The target is a cytochrome c domain-containing protein from Campylobacterales, and the sequence used here may represent a single domain of it. The site is a surface of loops flanked by helices, where aromatic side chains lie among polar and charged ones. The binder is an antibody Fv. All structures and binding effects described here are inferred by computation, and none has been observed in an experiment.

Target sequence: MMRFLLTCNVFLFLSFTPLLSEDFISKMEYAKMLYSNPRGIGCNKCHGEKAEGAIISKYISRGKEVTLSAPAITSVSKERFSQALTSQHKVMPTYFLTWQEIDSLYYYVSSEVKK

Starting Fv: VH: EVQLQESGPSLVKPSQTLSLTCSVTGDSVTGNYWSWIRKFPGNKLEYMGYIQYGRPNYYHPSLKSRISITRDTSKNQYYLQLNSVTTEDTATYYCARDGLDYWGQGTSVTVSS VL: DIVLTQSPATLSVTPGDSVSLSCRASQSVGPFLHWYQQKSHESPRLLIKYAKRLLSGIPSRFSGSGSGTDFTLSINSVETEDFGMYFCQQSYSNYLTFGGGTKLEIK

A model of the two together, with the target as the first chain:
Amino acid sequence: MMRFLLTCNVFLFLSFTPLLSEDFISKMEYAKMLYSNPRGIGCNKCHGEKAEGAIISKYISRGKEVTLSAPAITSVSKERFSQALTSQHKVMPTYFLTWQEIDSLYYYVSSEVKK
Amino acid sequence: EVQLQESGPSLVKPSQTLSLTCSVTGDSVTGNYWSWIRKFPGNKLEYMGYIQYGRPNYYHPSLKSRISITRDTSKNQYYLQLNSVTTEDTATYYCARDGLDYWGQGTSVTVSS
Amino acid sequence: DIVLTQSPATLSVTPGDSVSLSCRASQSVGPFLHWYQQKSHESPRLLIKYAKRLLSGIPSRFSGSGSGTDFTLSINSVETEDFGMYFCQQSYSNYLTFGGGTKLEIK
Repeated sequence: MMRFLLTCNVFLFLSFTPLLSEDFISKMEYAKMLYSNPRGIGCNKCHGEKAEGAIISKYISRGKEVTLSAPAITSVSKERFSQALTSQHKVMPTYFLTWQEIDSLYYYVSSEVKK
Repeated sequence: EVQLQESGPSLVKPSQTLSLTCSVTGDSVTGNYWSWIRKFPGNKLEYMGYIQYGRPNYYHPSLKSRISITRDTSKNQYYLQLNSVTTEDTATYYCARDGLDYWGQGTSVTVSS
Repeated sequence: DIVLTQSPATLSVTPGDSVSLSCRASQSVGPFLHWYQQKSHESPRLLIKYAKRLLSGIPSRFSGSGSGTDFTLSINSVETEDFGMYFCQQSYSNYLTFGGGTKLEIK
């Protein structure tokens, strides 16, 4: 009886210890948070909540309607994804992301939609 | 243009808490992540950590038990708090913006009796 | 932790010389390696990001090369304003680290 009670209390105590750790969040939860807040304009604001692509704006140039769009990014290779985030662009903001952050972003966008 | 300026005490006694302020103009402390870096005598640079809105802060593992980085968006400032300082915490402290493209001038802090 | 080893510790040159500064990473960091200059009594200044991308406003005599573990900062025809400390920094891991620095000084 004493041995059983001690075992239950010790296991229950140890089971709750991981819940107090501020370091643990799931890979997907972290990736989604980073997608929405990569230290500036969220990727979702242009590429959509599920990285499906979206129209950013429409405007008139030389009397003609022009549509500015952000592409779907769910099917790009990791190499092209990383290269795009480390390159300078006219429309897409420049971010100073670590490789670990880029890897997490890729995990999110590649997991939302399989081809 | 973006400008950062550190402020705080230049002398702190051992075992006390070091508290520094970074005042930011030309950008919002909400829109980026904001870093503290220190330079020891002998020119060694150490990345101390950053604050990011909407995410847990990141801290250097050796400092994690005694460092805190916070912000006040209404004042457009962010802060370093380093507890239980020793003479080994004597350094020039810099605040810097994400990507480390804008740095403050640095503030020299000496820890001694 | 990713250790960045810079060599040489000190490099003495005459203005007009061309120089190369080395940074070696303890593990592959891909292109996630950046270079800073710090002159006396100044804050560090970012020169090159992602191994070889020169920032706007940095003189074209500066260039970067390398990937993985071995990186080089080159200064073609050193000018008097270039003397000071040079640091590499990696952003492969979220735990950012700096190299120990190379002092570029006048001979």

Numbering runs sequentially along each chain and follows no antibody scheme. Binder residues carry the prefix VH or VL, and unprefixed residues belong to the target.

At the outset, VL F32 rests against T86, T98, W99 and I102, where two helical segments meet a loop. VL S91, VL Y92 and VL N94 form hydrogen bonds along the stretch from T98 to Q100, while VH Y33 and VH D98 meet the loop residue R39. Each mutant is built on and compared with the template, the best design so far, which is initially the starting Fv.

The first mutant is VH N32→R + VL F32→W + VL N94→E. In the template, VH N32 grazes R39, VL F32 sits between T86 and W99, and VL N94 hydrogen-bonds to T98 and Q100. Predicted affinity is far lower, and no reliable pose emerges. Tryptophan may be too bulky for the phenylalanine's niche, and the new arginine may repel R39, but the effects cannot be separated.

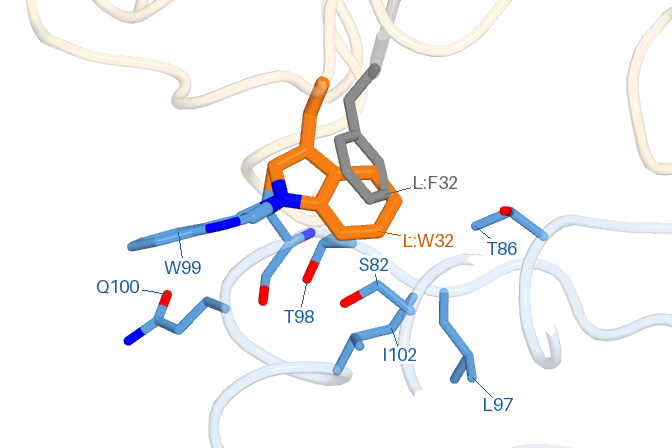
VL F32→W beside T86, T98, W99 and I102, with the old side chain gray, the new one orange and the target's residues blue. Dashes in these pictures mark polar contacts in a single prediction; the discussion ignores those that don't recur across predictions.

VL F32→Y + VL Y50→H alters two rings that both lean on T86. This mutant has much lower predicted affinity, and its placement is uncertain. A tyrosine hydroxyl could be costly to bury near W99 and I102, or histidine could cover T86 less well than the larger ring.

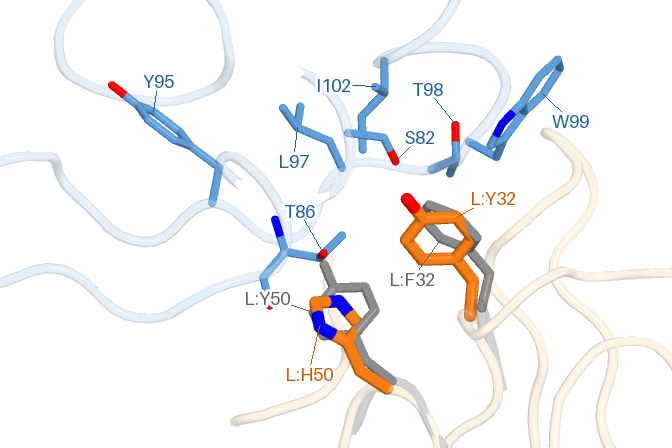
VL F32→Y + VL Y50→H laid onto the template's pose, near T86, L97, W99 and I102.

VL Y92→R exchanges a residue that lies against W99 and shares a backbone hydrogen bond with Q100. The result is far lower predicted affinity, with no dependable model of the complex. Although arginine can stack on tryptophan, it seems a poor substitute for the aromatic ring in this setting.

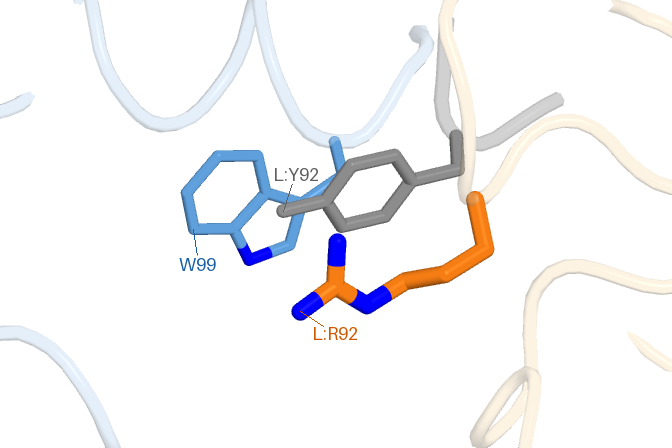
VL Y92→R next to the target's W99.

In VH Y33→W + VL N94→Q + VL L96→K, the original residues respectively rest on R39, bond to T98 and Q100, and brush T98. Predicted affinity comes out lower, and the new contacts cannot be assigned with confidence. A longer amide might misalign the hydrogen bonds, and lysine might bring an unpaired charge into the interface.

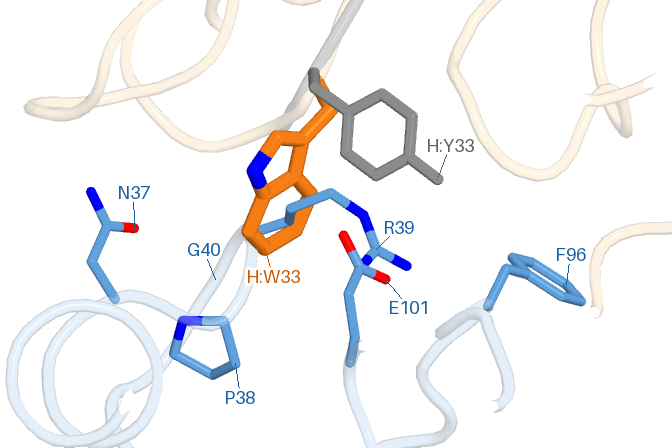
VH Y33→W laid onto the template's pose, near N37, R39, F96 and E101.

VH Y33→E + VL S91→Y replaces the ring against R39 and the serine whose backbone pairs with that of W99. Affinity is predicted to be far lower, and the Fv finds no convincing pose. Glutamate could in principle pair with R39, but lost ring packing or crowding by the new tyrosine may outweigh that attraction.

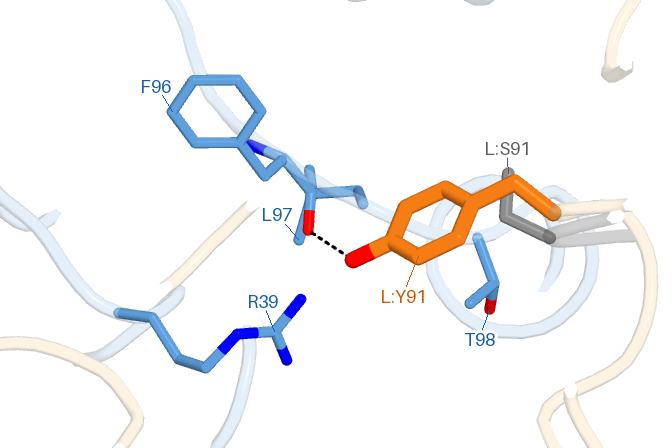
VL S91→Y with the target's R39, F96, L97 and T98.

VH Q52→D + VH G99→P + VL S93→T concerns lightly engaged residues: VH Q52 has no stable partner, VH G99 skims F96, and VL S93 skims T98 and Q100. Predicted affinity is about the same, so the starting Fv remains the template. The proline now lies on F96 and T98, the threonine meets Q100, and the aspartate stays unpaired. VL Y50 gains contacts with F96 and the L97 backbone, while VH D98 loses its packing against R39. The added contacts bring no evident net benefit.

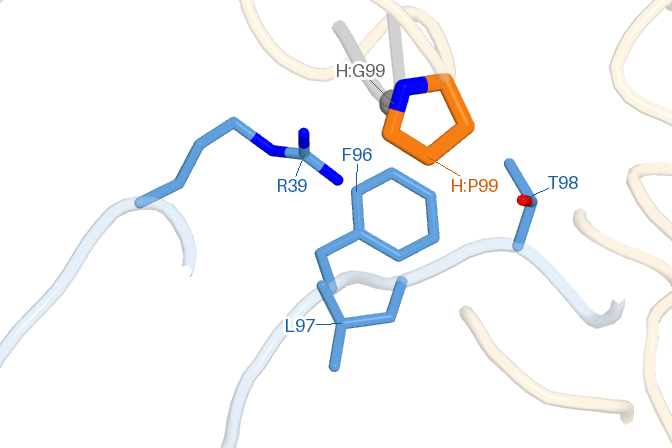
VH G99→P near R39, F96 and T98, with the old binder laid onto the new pose.

VH D98→G + VL Y92→R removes the aspartate that forms a salt bridge with R39, together with the tyrosine on W99. Predicted affinity is higher, and this mutant becomes the template. The pose shifts: VH G98 only grazes R39, and VL R92 lies on W99 without the backbone bond to Q100. VH Y33 moves from R39 to E101, VH Y53 reaches I25 and M33, and VL N94 gives up its hydrogen bonds to T98 and Q100.

Since VL Y92→R alone is strongly unfavorable, VH D98→G makes the difference when the arginine is present. Releasing the salt bridge plausibly lets VH settle onto a more hydrophobic patch. The effect of the glycine without the arginine is untested.

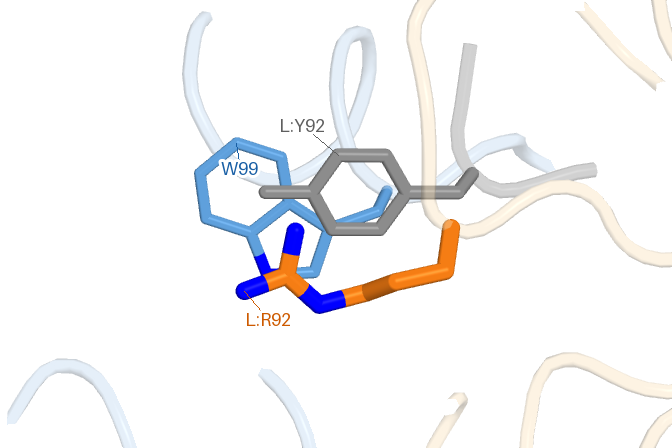
VL Y92→R and the neighboring target residue W99.

VL G30→S adds a small side chain at a position with no lasting target contact. Predicted affinity is essentially unchanged, and the template stands. The serine also finds no partner, which probably explains the indifference.

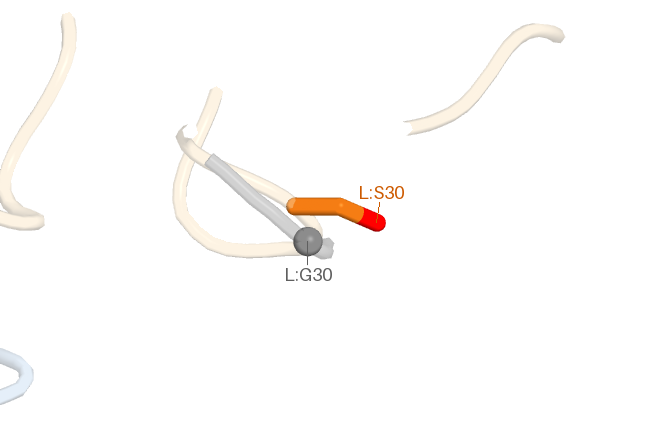
VL G30→S, with no target residue near enough to be drawn.

The next mutant is VH Y33→W + VH G54→P + VL F32→L. In the template, VH Y33 touches E101, the backbone of VH G54 bonds to that of I25, and VL F32 still occupies its niche. Far lower predicted affinity follows, without a trustworthy pose. Proline restricts the backbone and lacks an amide hydrogen, so it may disrupt the I25 pairing, and leucine lacks phenylalanine's flat face. The bulkier tryptophan could also contribute.

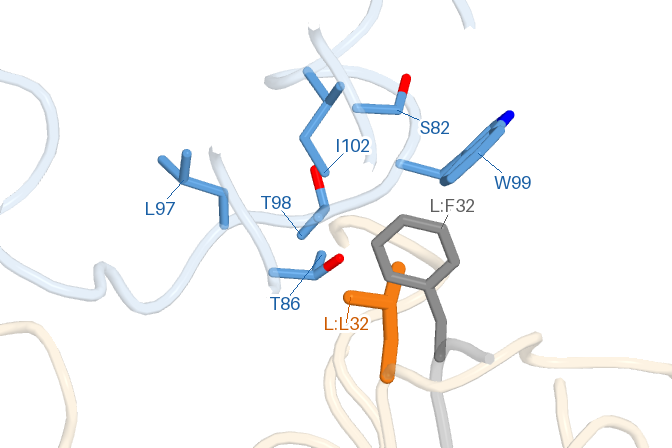
VL F32→L among T86, T98, W99 and I102.

VH Q52→F + VH G99→P + VL R53→Q changes a glutamine hydrogen-bonded to Y30, a glycine at the fringe of R39, F96 and T98, and an arginine lying on Q88. The combination gives higher predicted affinity and is carried forward as the template. VH F52 now rests against Y30, which VH R55 leaves, and VH P99 presses on R39 and F96. VL Q53 keeps the Q88 contact and adds a hydrogen bond to the T86 backbone. Ring-to-ring packing, a stiffer loop and the new bond are all plausible contributors, but none is tested alone.

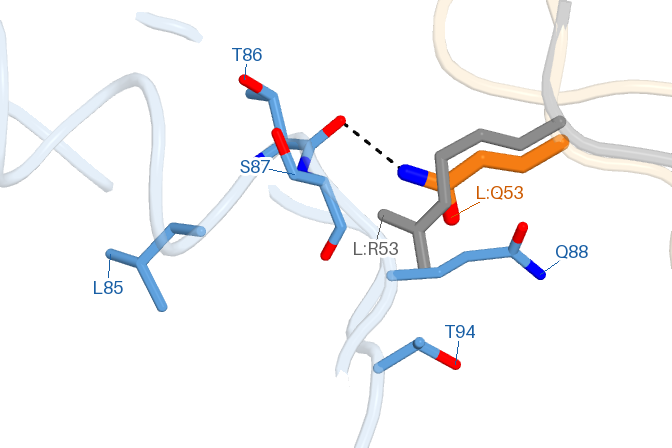
VL R53→Q beside T86, S87 and Q88.

VH G54→V + VL F32→T puts branched side chains in place of the glycine paired with I25 and the ring between T86 and W99. Predicted affinity is much lower. VH V54 touches K27 and Y30 but lacks the I25 bond, and VL T32 makes no sustained contact. VH Y53 also leaves I25 and VL K49 loses a hydrogen bond to T94, although VH P99 gains T98. Both the vacated niche and the loosened hold on I25 are likely costs.

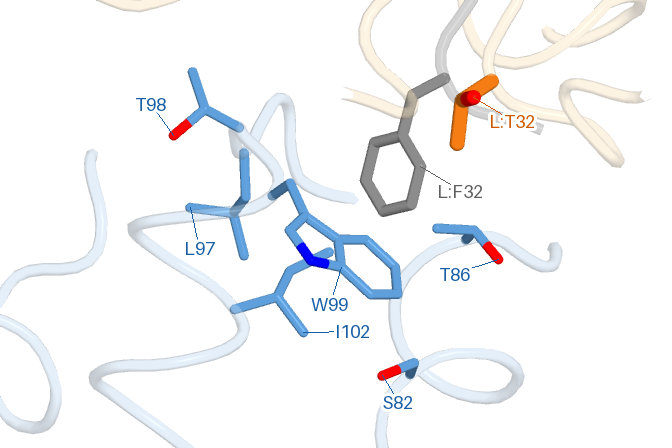
VL F32→T with T86, T98, W99 and I102.

VH L100→G deletes a side chain that only brushes F96. Here predicted affinity is higher, and the mutant takes over as template. The glycine is just as marginal to F96, but neighboring VH P99 trades R39 for T98. The benefit therefore seems indirect, perhaps because a smaller, more flexible residue lets the loop seat its proline better.

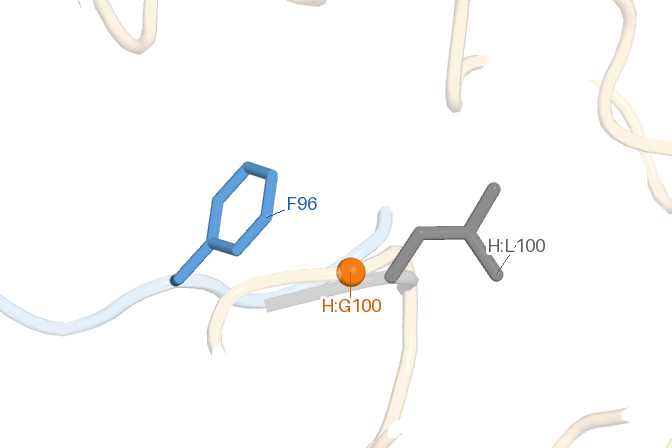
VH L100→G near the target's F96.

VH G31→S modifies a residue in glancing contact with N37. Predicted affinity stays about level, and the glycine is retained. Serine engages N37 no more closely, so its hydroxyl appears to add little.

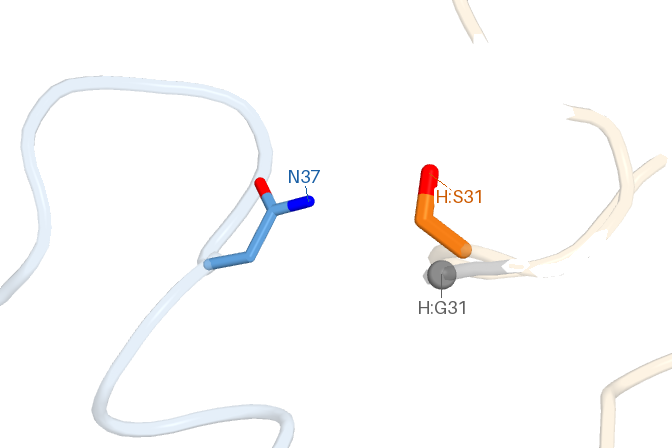
VH G31→S near the target's N37.

VH D101→E lengthens an acidic side chain that rests on F96. There is little change in predicted affinity, and the template is kept. The glutamate holds F96 and forms a salt bridge with R39, while VH P99 loses T98. That loss, or the cost of stripping water from the charges, may cancel the gain.

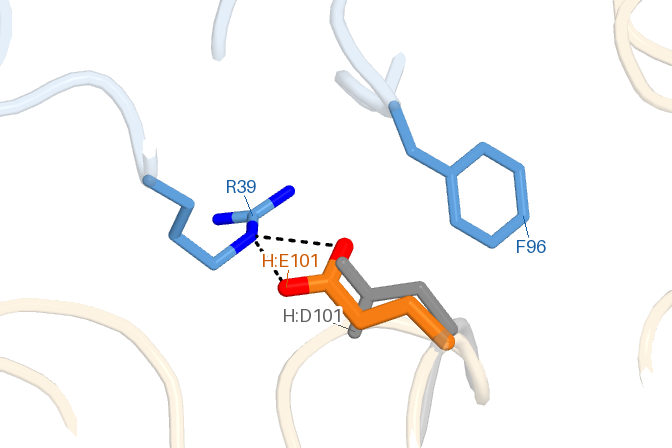
VH D101→E with the target's R39 and F96.

VH G31→S + VH D101→E combines the replacements beside N37 and on F96. Predicted affinity is again comparable to the template's, and neither is adopted. The serine still only grazes N37, and the glutamate now packs and pairs with R39 instead of lying on F96. This salt bridge seems to offer little net advantage.

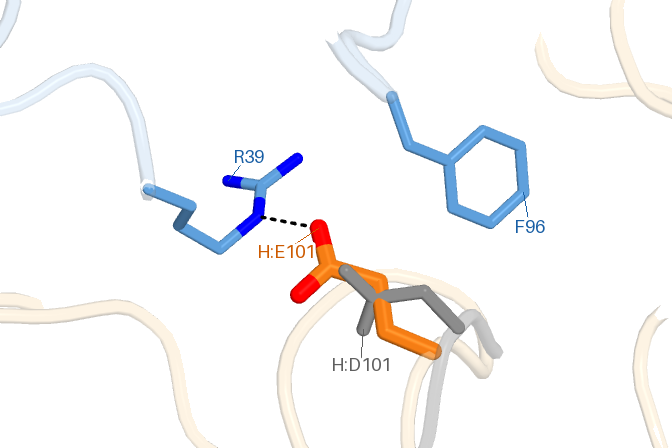
VH D101→E in the double mutant, beside R39 and F96.

In VH Y50→S + VH G54→N + VL R92→H, the outgoing residues respectively skim Q100, bond to the I25 backbone and lie on W99. Predicted affinity scarcely moves, leaving the template in place. VH S50 has no stable contact, VH N54 keeps the backbone bond and adds packing on I25, and VL H92 covers W99 with a backbone hydrogen bond to Q100. The main interactions survive, which may be why the set is tolerated.

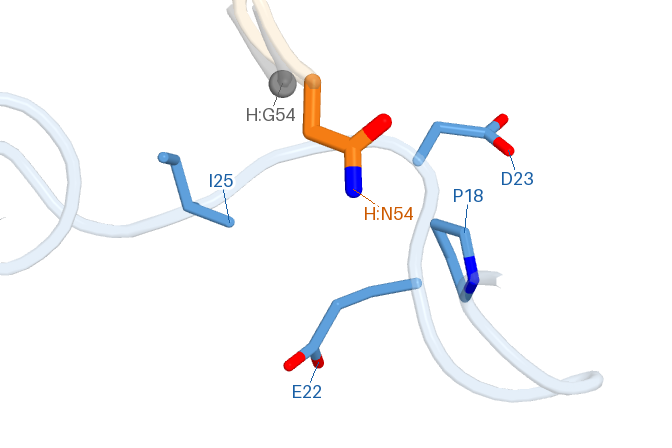
VH G54→N near P18, E22, D23 and I25.

VH G54→N on its own replaces just the glycine paired with I25. Predicted affinity is about the same, and the replacement is not kept. This time the asparagine lies against F24 and the I25 bond is absent, suggesting that nearby packing can compensate for it.

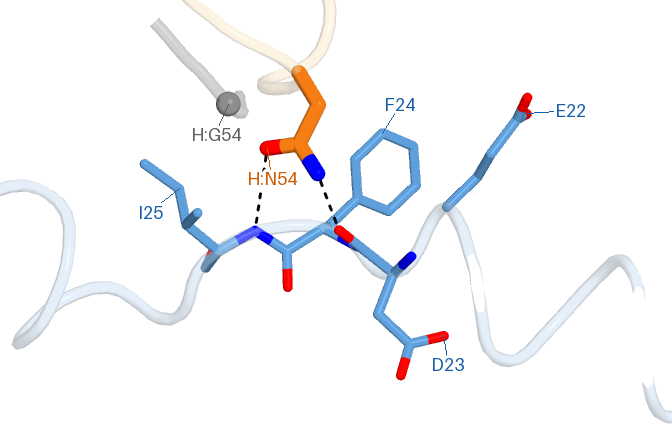
VH G54→N near E22, D23, F24 and I25.

The best design overall is the template established by VH L100→G. It carries VH Q52→F + VH D98→G + VH G99→P + VH L100→G + VL R53→Q + VL Y92→R. Its predicted affinity is far higher than that of the starting Fv, and its interface is modelled with confidence.

Final Fv: VH: EVQLQESGPSLVKPSQTLSLTCSVTGDSVTGNYWSWIRKFPGNKLEYMGYIFYGRPNYYHPSLKSRISITRDTSKNQYYLQLNSVTTEDTATYYCARGPGDYWGQGTSVTVSS VL: DIVLTQSPATLSVTPGDSVSLSCRASQSVGPFLHWYQQKSHESPRLLIKYAKQLLSGIPSRFSGSGSGTDFTLSINSVETEDFGMYFCQQSRSNYLTFGGGTKLEIK

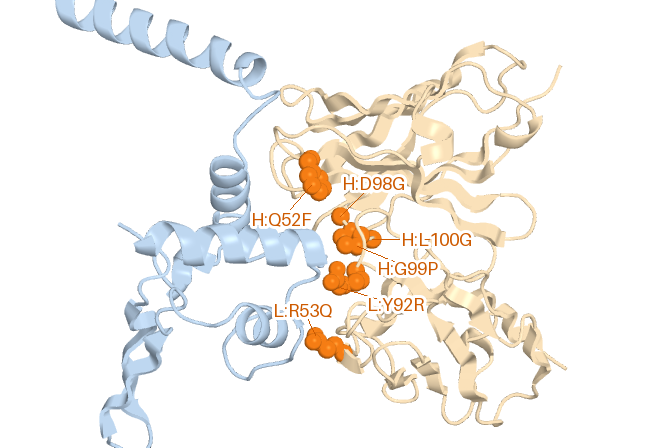
The whole final complex, with the target pale blue, the binder pale orange and side chains that differ from the start as orange spheres.

The predictions favor a binder that covers T86 and the stretch from F96 to I102. Phenylalanine appears to suit VL 32, against T86, T98, W99 and I102. Every mutant that replaces it has far lower predicted affinity, though each also carries other replacements. Around F96, the favored design places a proline at VH 99, followed by glycine, alongside VL H34, VL L46, VL K49 and VL Y50. Hydrogen bonds to the target's backbone from VL K49, VL Y50, VL Q53 and VL S91 border this packing. VL 92 offers W99 a planar group, with the suitable choice depending on the rest of the interface.

On the VH side, the predictions favor aromatic residues: VH F52 on Y30, VH Y53 on I25 and M33, and VH Y33 on T98 and E101. Glycine or asparagine fits VH 54, whereas proline and valine appear only in unfavorable combinations. They argue for caution in altering VL F32 or VH Y33, and against introducing VL R92 while VH D98 remains. A salt bridge to R39 seems dispensable, since predicted affinity is higher in a mutant that removes one and about unchanged in those that add one.